The antibody fragment in this design covers a patch of helices, strand and loops on a bacterial thioesterase-like protein, where charged side chains surround a few exposed aromatic rings. All structures and binding effects described here are computed predictions, not experimental measurements.

Target sequence: MSAGIAAPFDAYRDRVRAEWIDHNGHMNMGYYLVVFDWATDEFWRWIGLDDAHRRARRVTTFCLEAHVTYHREVREGDPLRFRTRLLAHDEKRVHFFHEMVHAEQAYLAATNEVLSLHVSQETRRGAPMAPEVLARLARIQAAHDALPRPAQVGRTMGLGAGPTTR

Starting antibody: VH: EVQLQESGPSLVKPSQTLSLTCSVTGDSITRNFWNWIRKFPGNKLEYMGYISYNGKTNYNPSLKSRISITRDTSKNQYYLQLNSVTTEDTATYYCARWNMLPMFDYWGQGTTLTVSS VL: DVLMTQTPLSLPVSLGDQASISCRSSQSYGESAPRNHLEWYLQKPGQSPKLLIYKASSLFSGVPDRFSGSGSGTDFTLKISRVEAEDLGVYYCFQSYERSYTFGAGTKLELK

Co-folded model of the target and the binder:
């Protein structure tokens, strides 16, 4: 059932660009979201929601909610590796989680927990994903359910928040 | 609607500095990235560099010793200077906006600059 | 410097033909995902360049769906399913993955 499915999905690589760095030498907070959105695009392609599919079916996805946690800074030129796991899904929604990792030093730089909605462009409302996409999501879900749950998932902000600060 | 318009002289003598202005309307140059790109005779495009929303510059390494890109945020204009020009610098010069995604989504009409004695 | 090699340099077509334009990076180090830094532009006669495709395969707003882009790594392709007269001009790929950001040499799409 899960044989041959990457768990987690980890094919996306990039490097910290000069354009992402502010005048203080830190990666701009907003650029983390841009790059995480690119990790999401690679995940969509991997599950069968690529640009050709979207055009042919007149569908898109909307981000409903995104939570970013920042753990350790990165610098211009740093190699990045992304890991993506499917947390849950139904016929219209996908709940998934990205890790941004320094590819050489292997430290966790940031995470992004996302809830997305599959949308018909004709109706501008949530719509079921195609059967072949749902079948692939079911196989991915089975493979990813075996992964440990990330500590960052489901956390709320607060001064007394739990041990995820480590 | 975002619009970019190049202006400046059409003729510069060898060894002098070429100077061009890009005037921007419909967006603030304190957002996005503001680029210079040139097209040589024969249709080859060369990326020259940008000045960013926060004033940081990034230049094509082949031009780095000669190029300067500056801005005036009160006029919403940015500028190209290229020192020590030769006839190989004859080109049509474009200003272009590189948005945050990034992509060149708005271009000026271009201005042809000839380097000749 | 990264060279972007476009083939063909000239592509004569009849209206209604399919067209395919290739762009290949000279990058020898096997970069894993430069697609997010790869774009296609069209310059029609007498006009400035216009964006067609960004992130290798995403159509820019207003671009007809007869255009498509694909590729990853070092090899990228733009396709036109049925060429129309408004599609004629010079096509350029652009990469911003490696410094010195570079355009391909261009492919002139022209009538036979």
């Amino acid at each position: 059932m899960s044989a041959g499915i990457a768990a987690p999905f980890d094919a996306y690589r990039d490097r910290v660009r000069a354009e992402w760095i502010d005048h203080n030498g830190h990666m701009n907070m907003g650029y983390y979201l841009v790059v995480f959105d690119w990790a999401t695009d690679e995940f969509w392609r991997w599950i069968g929601l690529d640009d050709a599919h979207r055009r042919a079916r007149r569908v898109t996805t909307f981000c409903l909610e995104a939570h970013v946690t920042y753990h350790r800074e990165v610098r211009e030129g740093d190699p990045l590796r992304f890991r993506t796991r499917l947390l849950a899904h139904d016929e219209k929604r996908v709940h998934f989680f990205h890790e941004m990792v320094h590819a050489e030093q292997a430290y966790l730089a940031a995470t992004n927990e996302v809830l997305s909605l599959h949308v018909s462009q004709e109706t501008r409302r949530g719509a079921p994903m195609a059967p072949e996409v749902l079948a692939r999501l079911a196989r991915i879900q089975a493979a990813h359910d075996a992964l440990p749950r990330p500590a960052q998932v489901g956390r709320t902000m607060g001064l007394g928040a739990g041990p995820t600060t480590r | 609607e975002v619009q970019l318009q190049e202006s400046g002289p059409s003729l510069v003598k060898p060894s002098q500095t070429l100077s061009l202005t890009c005037s921007v309307t419909g967006d603030s140059i304190t957002r996005n990235f503001w680029n210079w790109i040139r097209k040589f005779p024969g249709n080859k495009l060369e990326y020259m560099g940008y000045i960013s929303y926060n004033g940081k510059t990034n230049y094509n390494p082949s031009l780095k010793s000669r190029i300067s890109i500056t801005r005036d945020t009160s006029k919403n204009q940015y500028y190209l200077q290229l020192n020590s020009v030769t006839t190989e610098d004859t080109a049509t010069y474009y200003c272009a906006r590189w948005n945050m995604l990034p992509m060149f989504d708005y271009w000026g009409q271009g201005t042809t600059l000839t380097v000749s004695s | 410097d990264v060279l972007m090699t476009q083939t063909p340099l000239s592509l004569p077509v009849s209206l209604g033909d399919q067209a395919s334009i290739s762009c290949r990076s000279s990058q020898s180090y096997g970069e894993s995902a430069p697609r997010n830094h790869l774009e296609w532009y069209l310059q029609k006669p007498g006009q400035s360049p216009k964006l067609l495709i960004y992130k290798a395969s995403s159509l820019f707003s207003g671009v007809p769906d007869r255009f498509s882009g694909s590729g990853s790594g070092t090899d990228f392709t733009l396709k036109i399913s049925r060429v129309e007269a408004e599609d004629l001009g010079v096509y350029y790929c652009f990469q911003s993955y490696e410094r010195s950001y570079t355009f391909g040499a261009g492919t002139k799409l022209e009538l036979k």

Numbering runs sequentially along each chain. Every mutant is compared with its parent, the best design up to that point.

The first mutant is light-chain Arg35Asn/His37Glu. Arg35 forms a salt bridge with target Glu42, while His37 hydrogen-bonds to target Asp14 and Arg17 and lies against Trp38. Predicted affinity decreases sharply. No reliable pose emerges, but losing a salt bridge while placing an acid near Asp14 is a plausible cause.

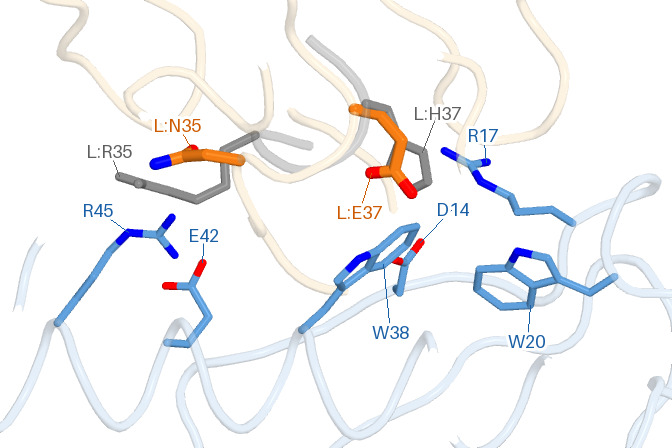
Light-chain Arg35Asn/His37Glu overlaid on the parent's pose near target Asp14, Arg17, Trp38 and Glu42, with old side chains gray, new ones orange and target residues blue. These views use one predicted model apiece and draw its polar contacts as dashes; the text goes by what most predictions agree on, which may be fewer bonds.

Light-chain Ser96Leu/Arg99Asp replaces residues that only graze target Arg17 and Glu76, respectively. It scores far below the parent. The pose is uncertain, though leucine may crowd the loop and aspartate may repel Glu76.

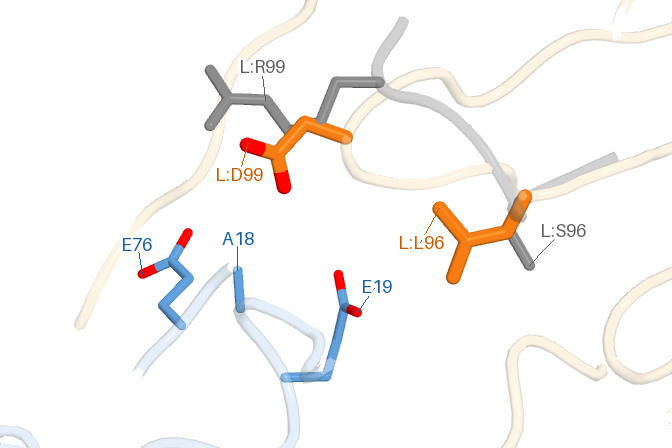
Light-chain Ser96Leu/Arg99Asp overlaid on the parent's pose, with target Ala18, Glu19 and Glu76.

Heavy-chain Tyr50Phe comes with light-chain Ser58Asn. Tyr50 hydrogen-bonds to target Glu19, and Ser58 to target Asp51. The pair is expected to reduce affinity greatly. No dependable pose results, but both mutations remove a hydroxyl that served a carboxylate, which may be the cost.

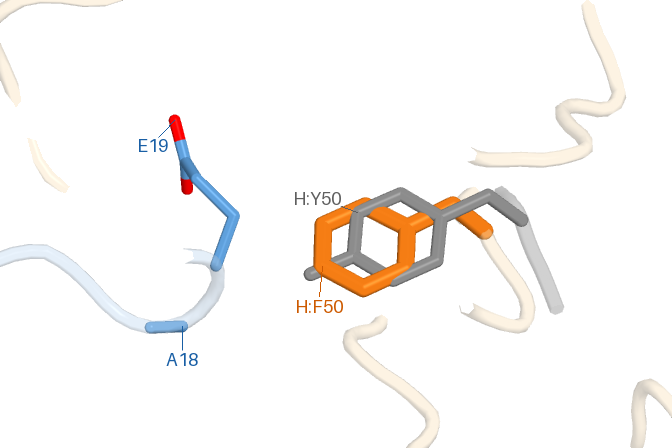
Heavy-chain Tyr50Phe with target Ala18 and Glu19.

In light-chain Tyr97Trp/Glu98Arg, the original tyrosine rests on target Arg17 and makes backbone hydrogen bonds to it and Arg15, while the glutamate pairs with Arg15. Predicted affinity is essentially unchanged. Trp97 just brushes target Asp14 and Arg98 finds no steady partner, suggesting the old contacts are dispensable.

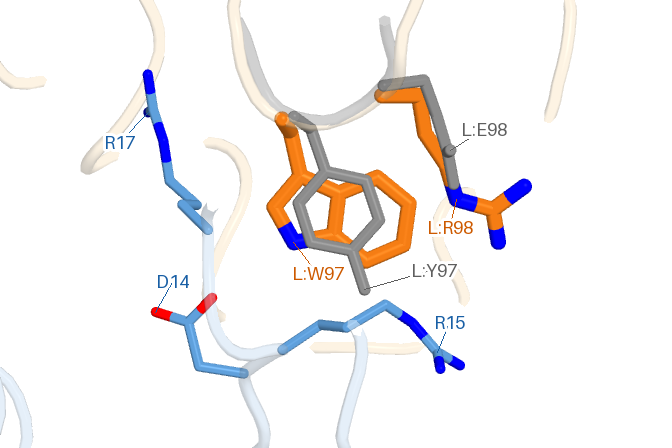
Light-chain Tyr97Trp/Glu98Arg with target Asp14, Arg15 and Arg17.

Heavy-chain Met100Pro/Pro102Ser alters residues lying against target Tyr31 and Trp38, respectively. This mutant comes out behind in the prediction. Pro100 still meets Tyr31, but Ser102 loses Trp38, perhaps because a small polar side chain covers an indole poorly.

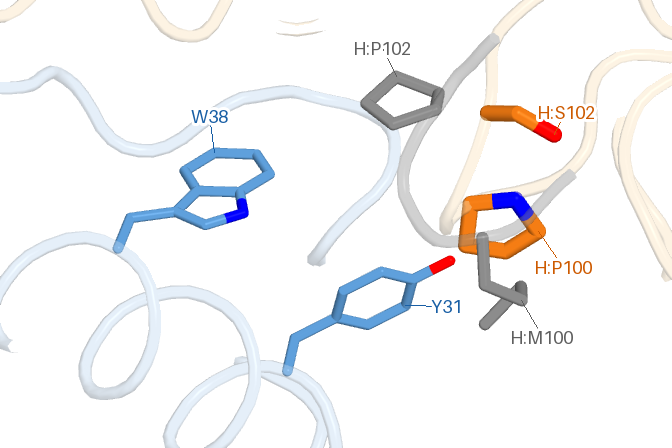
Heavy-chain Met100Pro/Pro102Ser with target Tyr31 and Trp38.

Next, heavy-chain Asn54Ala joins light-chain Tyr97Phe. Asn54 skims target Asp22 and His23, and Tyr97 sits on target Arg17. The combination is predicted to boost binding and becomes the parent. Both new residues make only faint contact, but light-chain Tyr101 gains a hydrogen bond to Arg17. Other hydrogen bonds disappear, so the contacts do not clearly explain the gain.

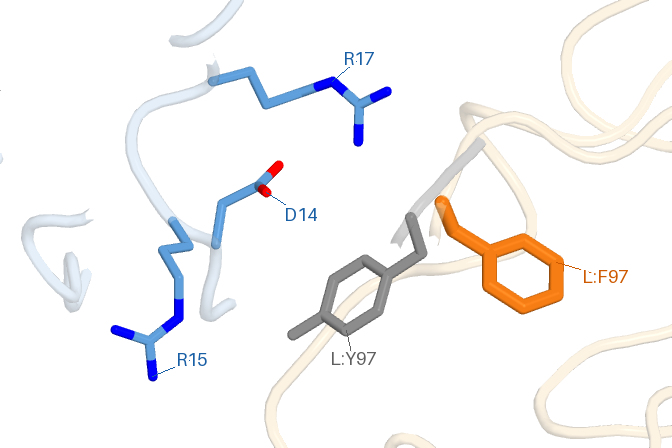
Light-chain Tyr97Phe with target Asp14, Arg15 and Arg17.

Light-chain Asn36Ser/His37Phe changes two neighbors of target Trp38, with His37 also touching target Arg17. It scores well below the parent. Both replacements keep those contacts and Phe37 reaches target Asp14, possibly leaving that carboxylate against a ring unable to hydrogen-bond. Ser36 could also be responsible.

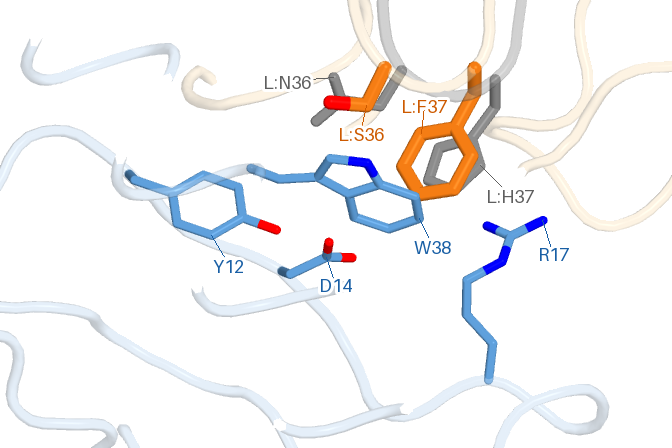
Light-chain Asn36Ser/His37Phe with target Tyr12, Asp14, Arg17 and Trp38.

Heavy-chain Pro102Met is paired with light-chain His37Tyr. In this parent Pro102 has no steady contact, and His37 lies against target Arg17 and Trp38. Predicted affinity increases, and both mutations are carried forward. Met102 reaches target Glu19 and Trp38, while Tyr37 keeps the histidine's packing and hydrogen-bonds to target Asp14. The longer side chains probably fill space while satisfying the acid.

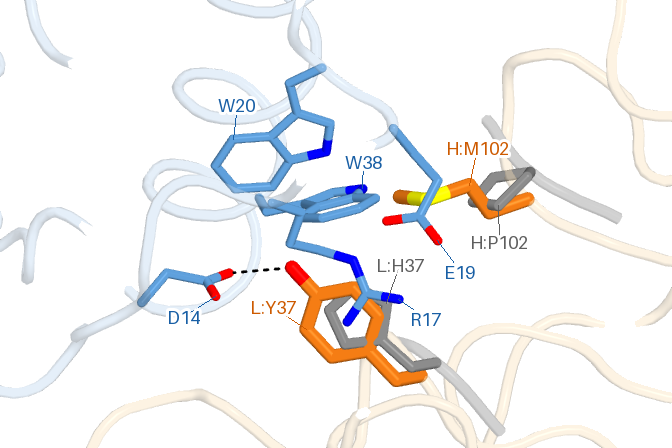
Heavy-chain Pro102Met and light-chain His37Tyr with target Asp14, Arg17, Glu19 and Trp38.

Heavy-chain Met100Ile/Leu101Arg replaces residues touching target Tyr31 and Val34, respectively. It scores about level with the parent, which stays. Ile100 retains a backbone hydrogen bond to Tyr31, but both side-chain contacts fade, implying that they contribute little.

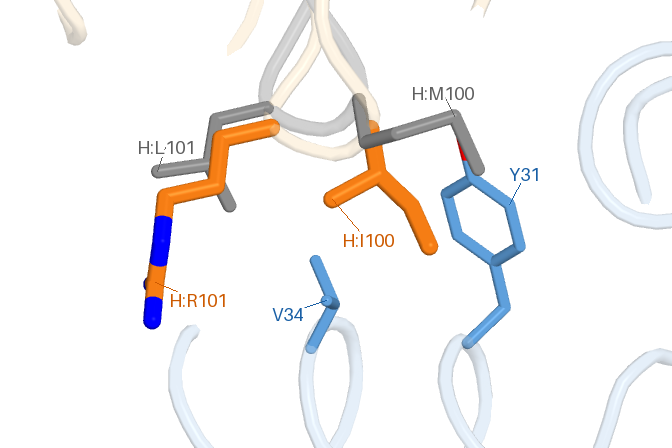
Heavy-chain Met100Ile/Leu101Arg with target Tyr31 and Val34.

In light-chain Ala33Pro/Ser96Asn, the alanine starts against target Tyr12 and the serine's backbone hydrogen-bonds to target Arg17. The mutant is predicted to diminish binding severely. Pro33 hardly reaches Tyr12, and Asn96 adds a bond to Arg17 while light-chain Tyr101 loses its own. Proline may distort its loop, or asparagine may displace a better partner.

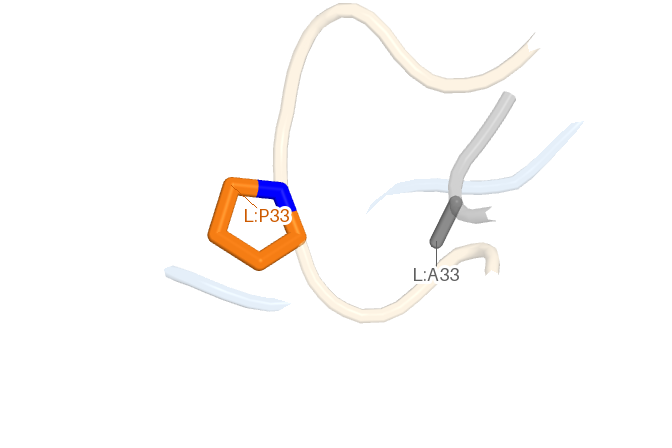
Light-chain Ala33Pro, with the parent overlaid on the mutant's pose and no target residue close enough to draw.

Light-chain Leu38Phe changes a residue with no steady target contact. It comes out ahead in the prediction and is kept. Phe38 makes no steady contact either, so the effect is presumably indirect, perhaps through support of the loop carrying Tyr37.

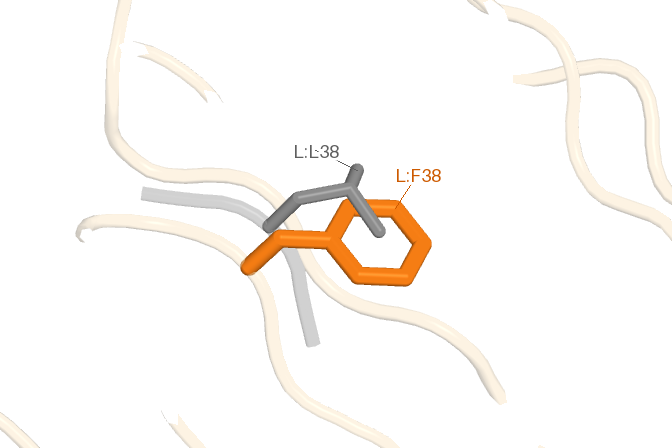
Light-chain Leu38Phe, with no target residue close enough to draw.

Heavy-chain Phe33Ser/Asn58Tyr swaps a ring lying against target Glu19 and Tyr31, plus an asparagine that grazes Glu19. Predicted affinity decreases. Ser33 scarcely reaches Glu19, Tyr58 has no steady partner, and heavy-chain Trp98 also loses Glu19. The aromatic wall around that glutamate seems to matter.

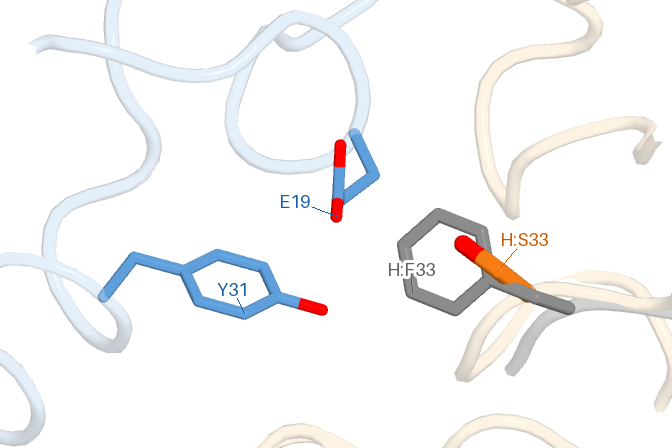
Heavy-chain Phe33Ser with target Glu19 and Tyr31.

Heavy-chain Tyr50Ser with light-chain Tyr101Ile removes two hydrogen-bond partners of target Glu19, the second also bonded to target Arg17. The mutant falls far behind in the prediction. Neither replacement holds a contact, likely leaving Glu19 short of both donors and cover.

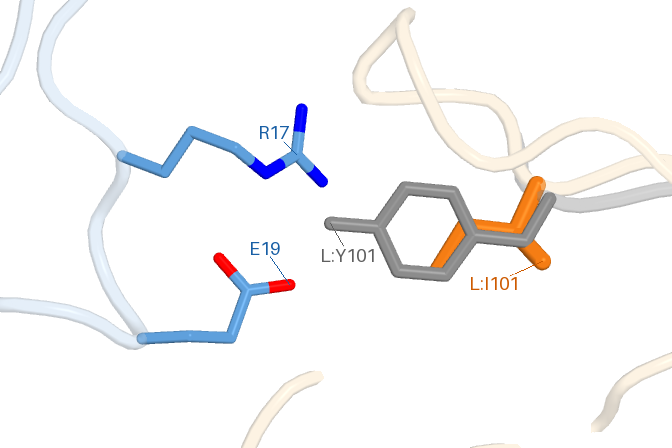
Light-chain Tyr101Ile with target Arg17 and Glu19.

Heavy-chain Tyr50Phe returns alongside light-chain Tyr37Trp, replacing tyrosines that hydrogen-bond to target Glu19 and Asp14, respectively. This is expected to reduce affinity steeply. Phe50 still lies against Glu19, and Trp37 touches target Arg17, Trp20 and Trp38, but both hydrogen bonds vanish. Packing apparently cannot replace them.

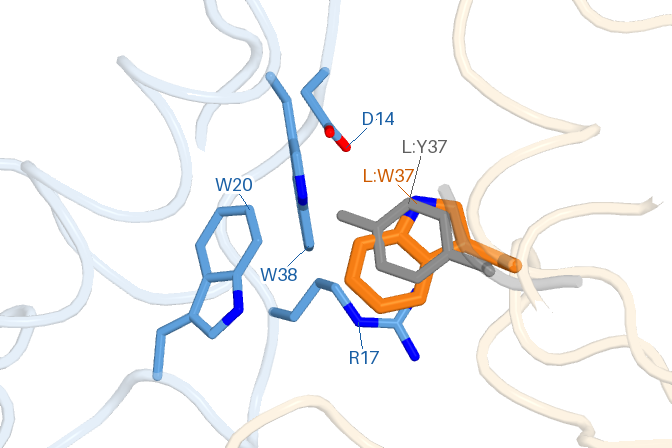
Light-chain Tyr37Trp with target Asp14, Arg17, Trp20 and Trp38.

Light-chain Tyr37His, on its own, reverts the residue that bonds to target Asp14 and lies against Arg17 and Trp38. It scores below the parent. Histidine hydrogen-bonds to Arg17 and still meets Trp38 but loses Asp14. This isolates a benefit of tyrosine, probably its reach to that acid.

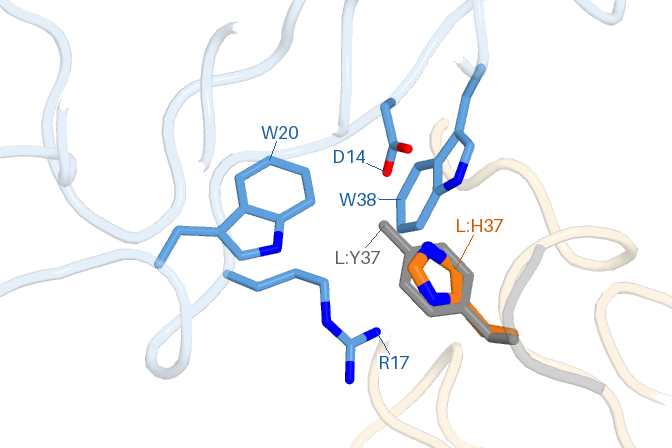
Light-chain Tyr37His with target Asp14, Arg17, Trp20 and Trp38.

Heavy-chain Tyr50Trp/Leu101Phe enlarges the residues that hydrogen-bond to target Glu19 and touch target Val34, respectively. The pair is predicted to diminish binding. Both rings keep their packing, but Trp50 makes no hydrogen bond and light-chain Tyr101 loses its bond to target Arg17. The missing hydroxyl is again a likely contributor.

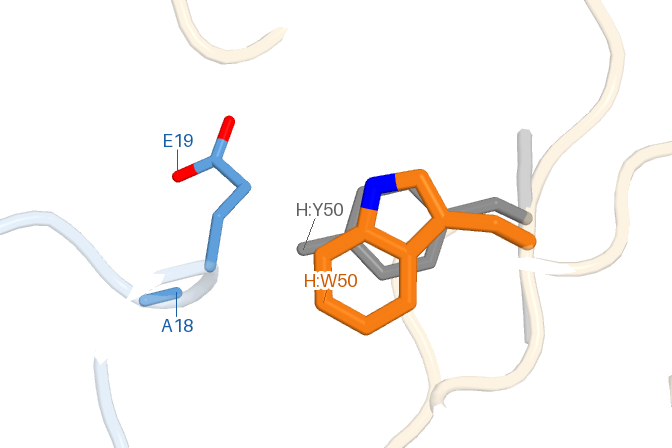
Heavy-chain Tyr50Trp with target Ala18 and Glu19.

The best design carries heavy-chain Asn54Ala/Pro102Met and light-chain His37Tyr/Leu38Phe/Tyr97Phe. It scores far above the starting antibody, with a confidently predicted interface.

Final antibody: VH: EVQLQESGPSLVKPSQTLSLTCSVTGDSITRNFWNWIRKFPGNKLEYMGYISYAGKTNYNPSLKSRISITRDTSKNQYYLQLNSVTTEDTATYYCARWNMLMMFDYWGQGTTLTVSS VL: DVLMTQTPLSLPVSLGDQASISCRSSQSYGESAPRNYFEWYLQKPGQSPKLLIYKASSLFSGVPDRFSGSGSGTDFTLKISRVEAEDLGVYYCFQSFERSYTFGAGTKLELK

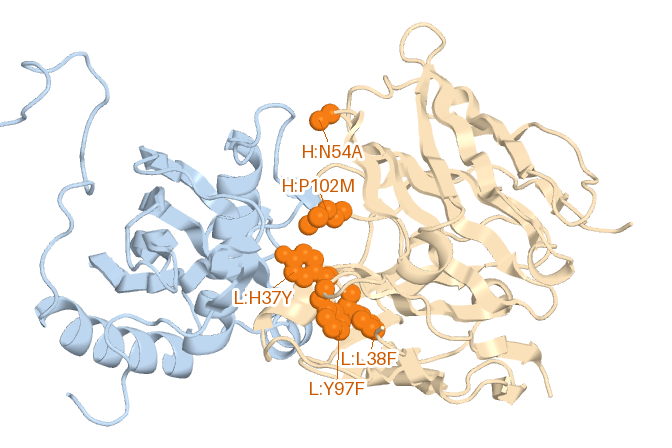
The final complex, with the target pale blue, the antibody pale orange and mutated side chains as orange spheres.

For this target, the predictions favor tyrosines that offer a hydroxyl to an acid. Target Glu19 takes hydrogen bonds from heavy-chain Tyr50 and light-chain Tyr101, with heavy-chain Phe33 and Trp98 packed around it. Target Asp14 favors light-chain Tyr37, whose ring also covers Arg17 and Trp38. Heavy-chain Met102 adds nonpolar contact with Trp38, and light-chain Phe38 appears to help from behind the interface. Light-chain Arg35 and Lys55 supply positive charges for target Glu42 and Asp41, though neither is tested alone.

Light-chain positions 97 and 98 and heavy-chain positions 100 and 101 look more forgiving. The predictions disfavor replacing the key tyrosines, even with other aromatics, as well as shrinking heavy-chain Phe33 or enlarging light-chain Ser96. Most of those warnings come from paired mutations, so the preference for tyrosine over histidine at light-chain position 37 is the best isolated.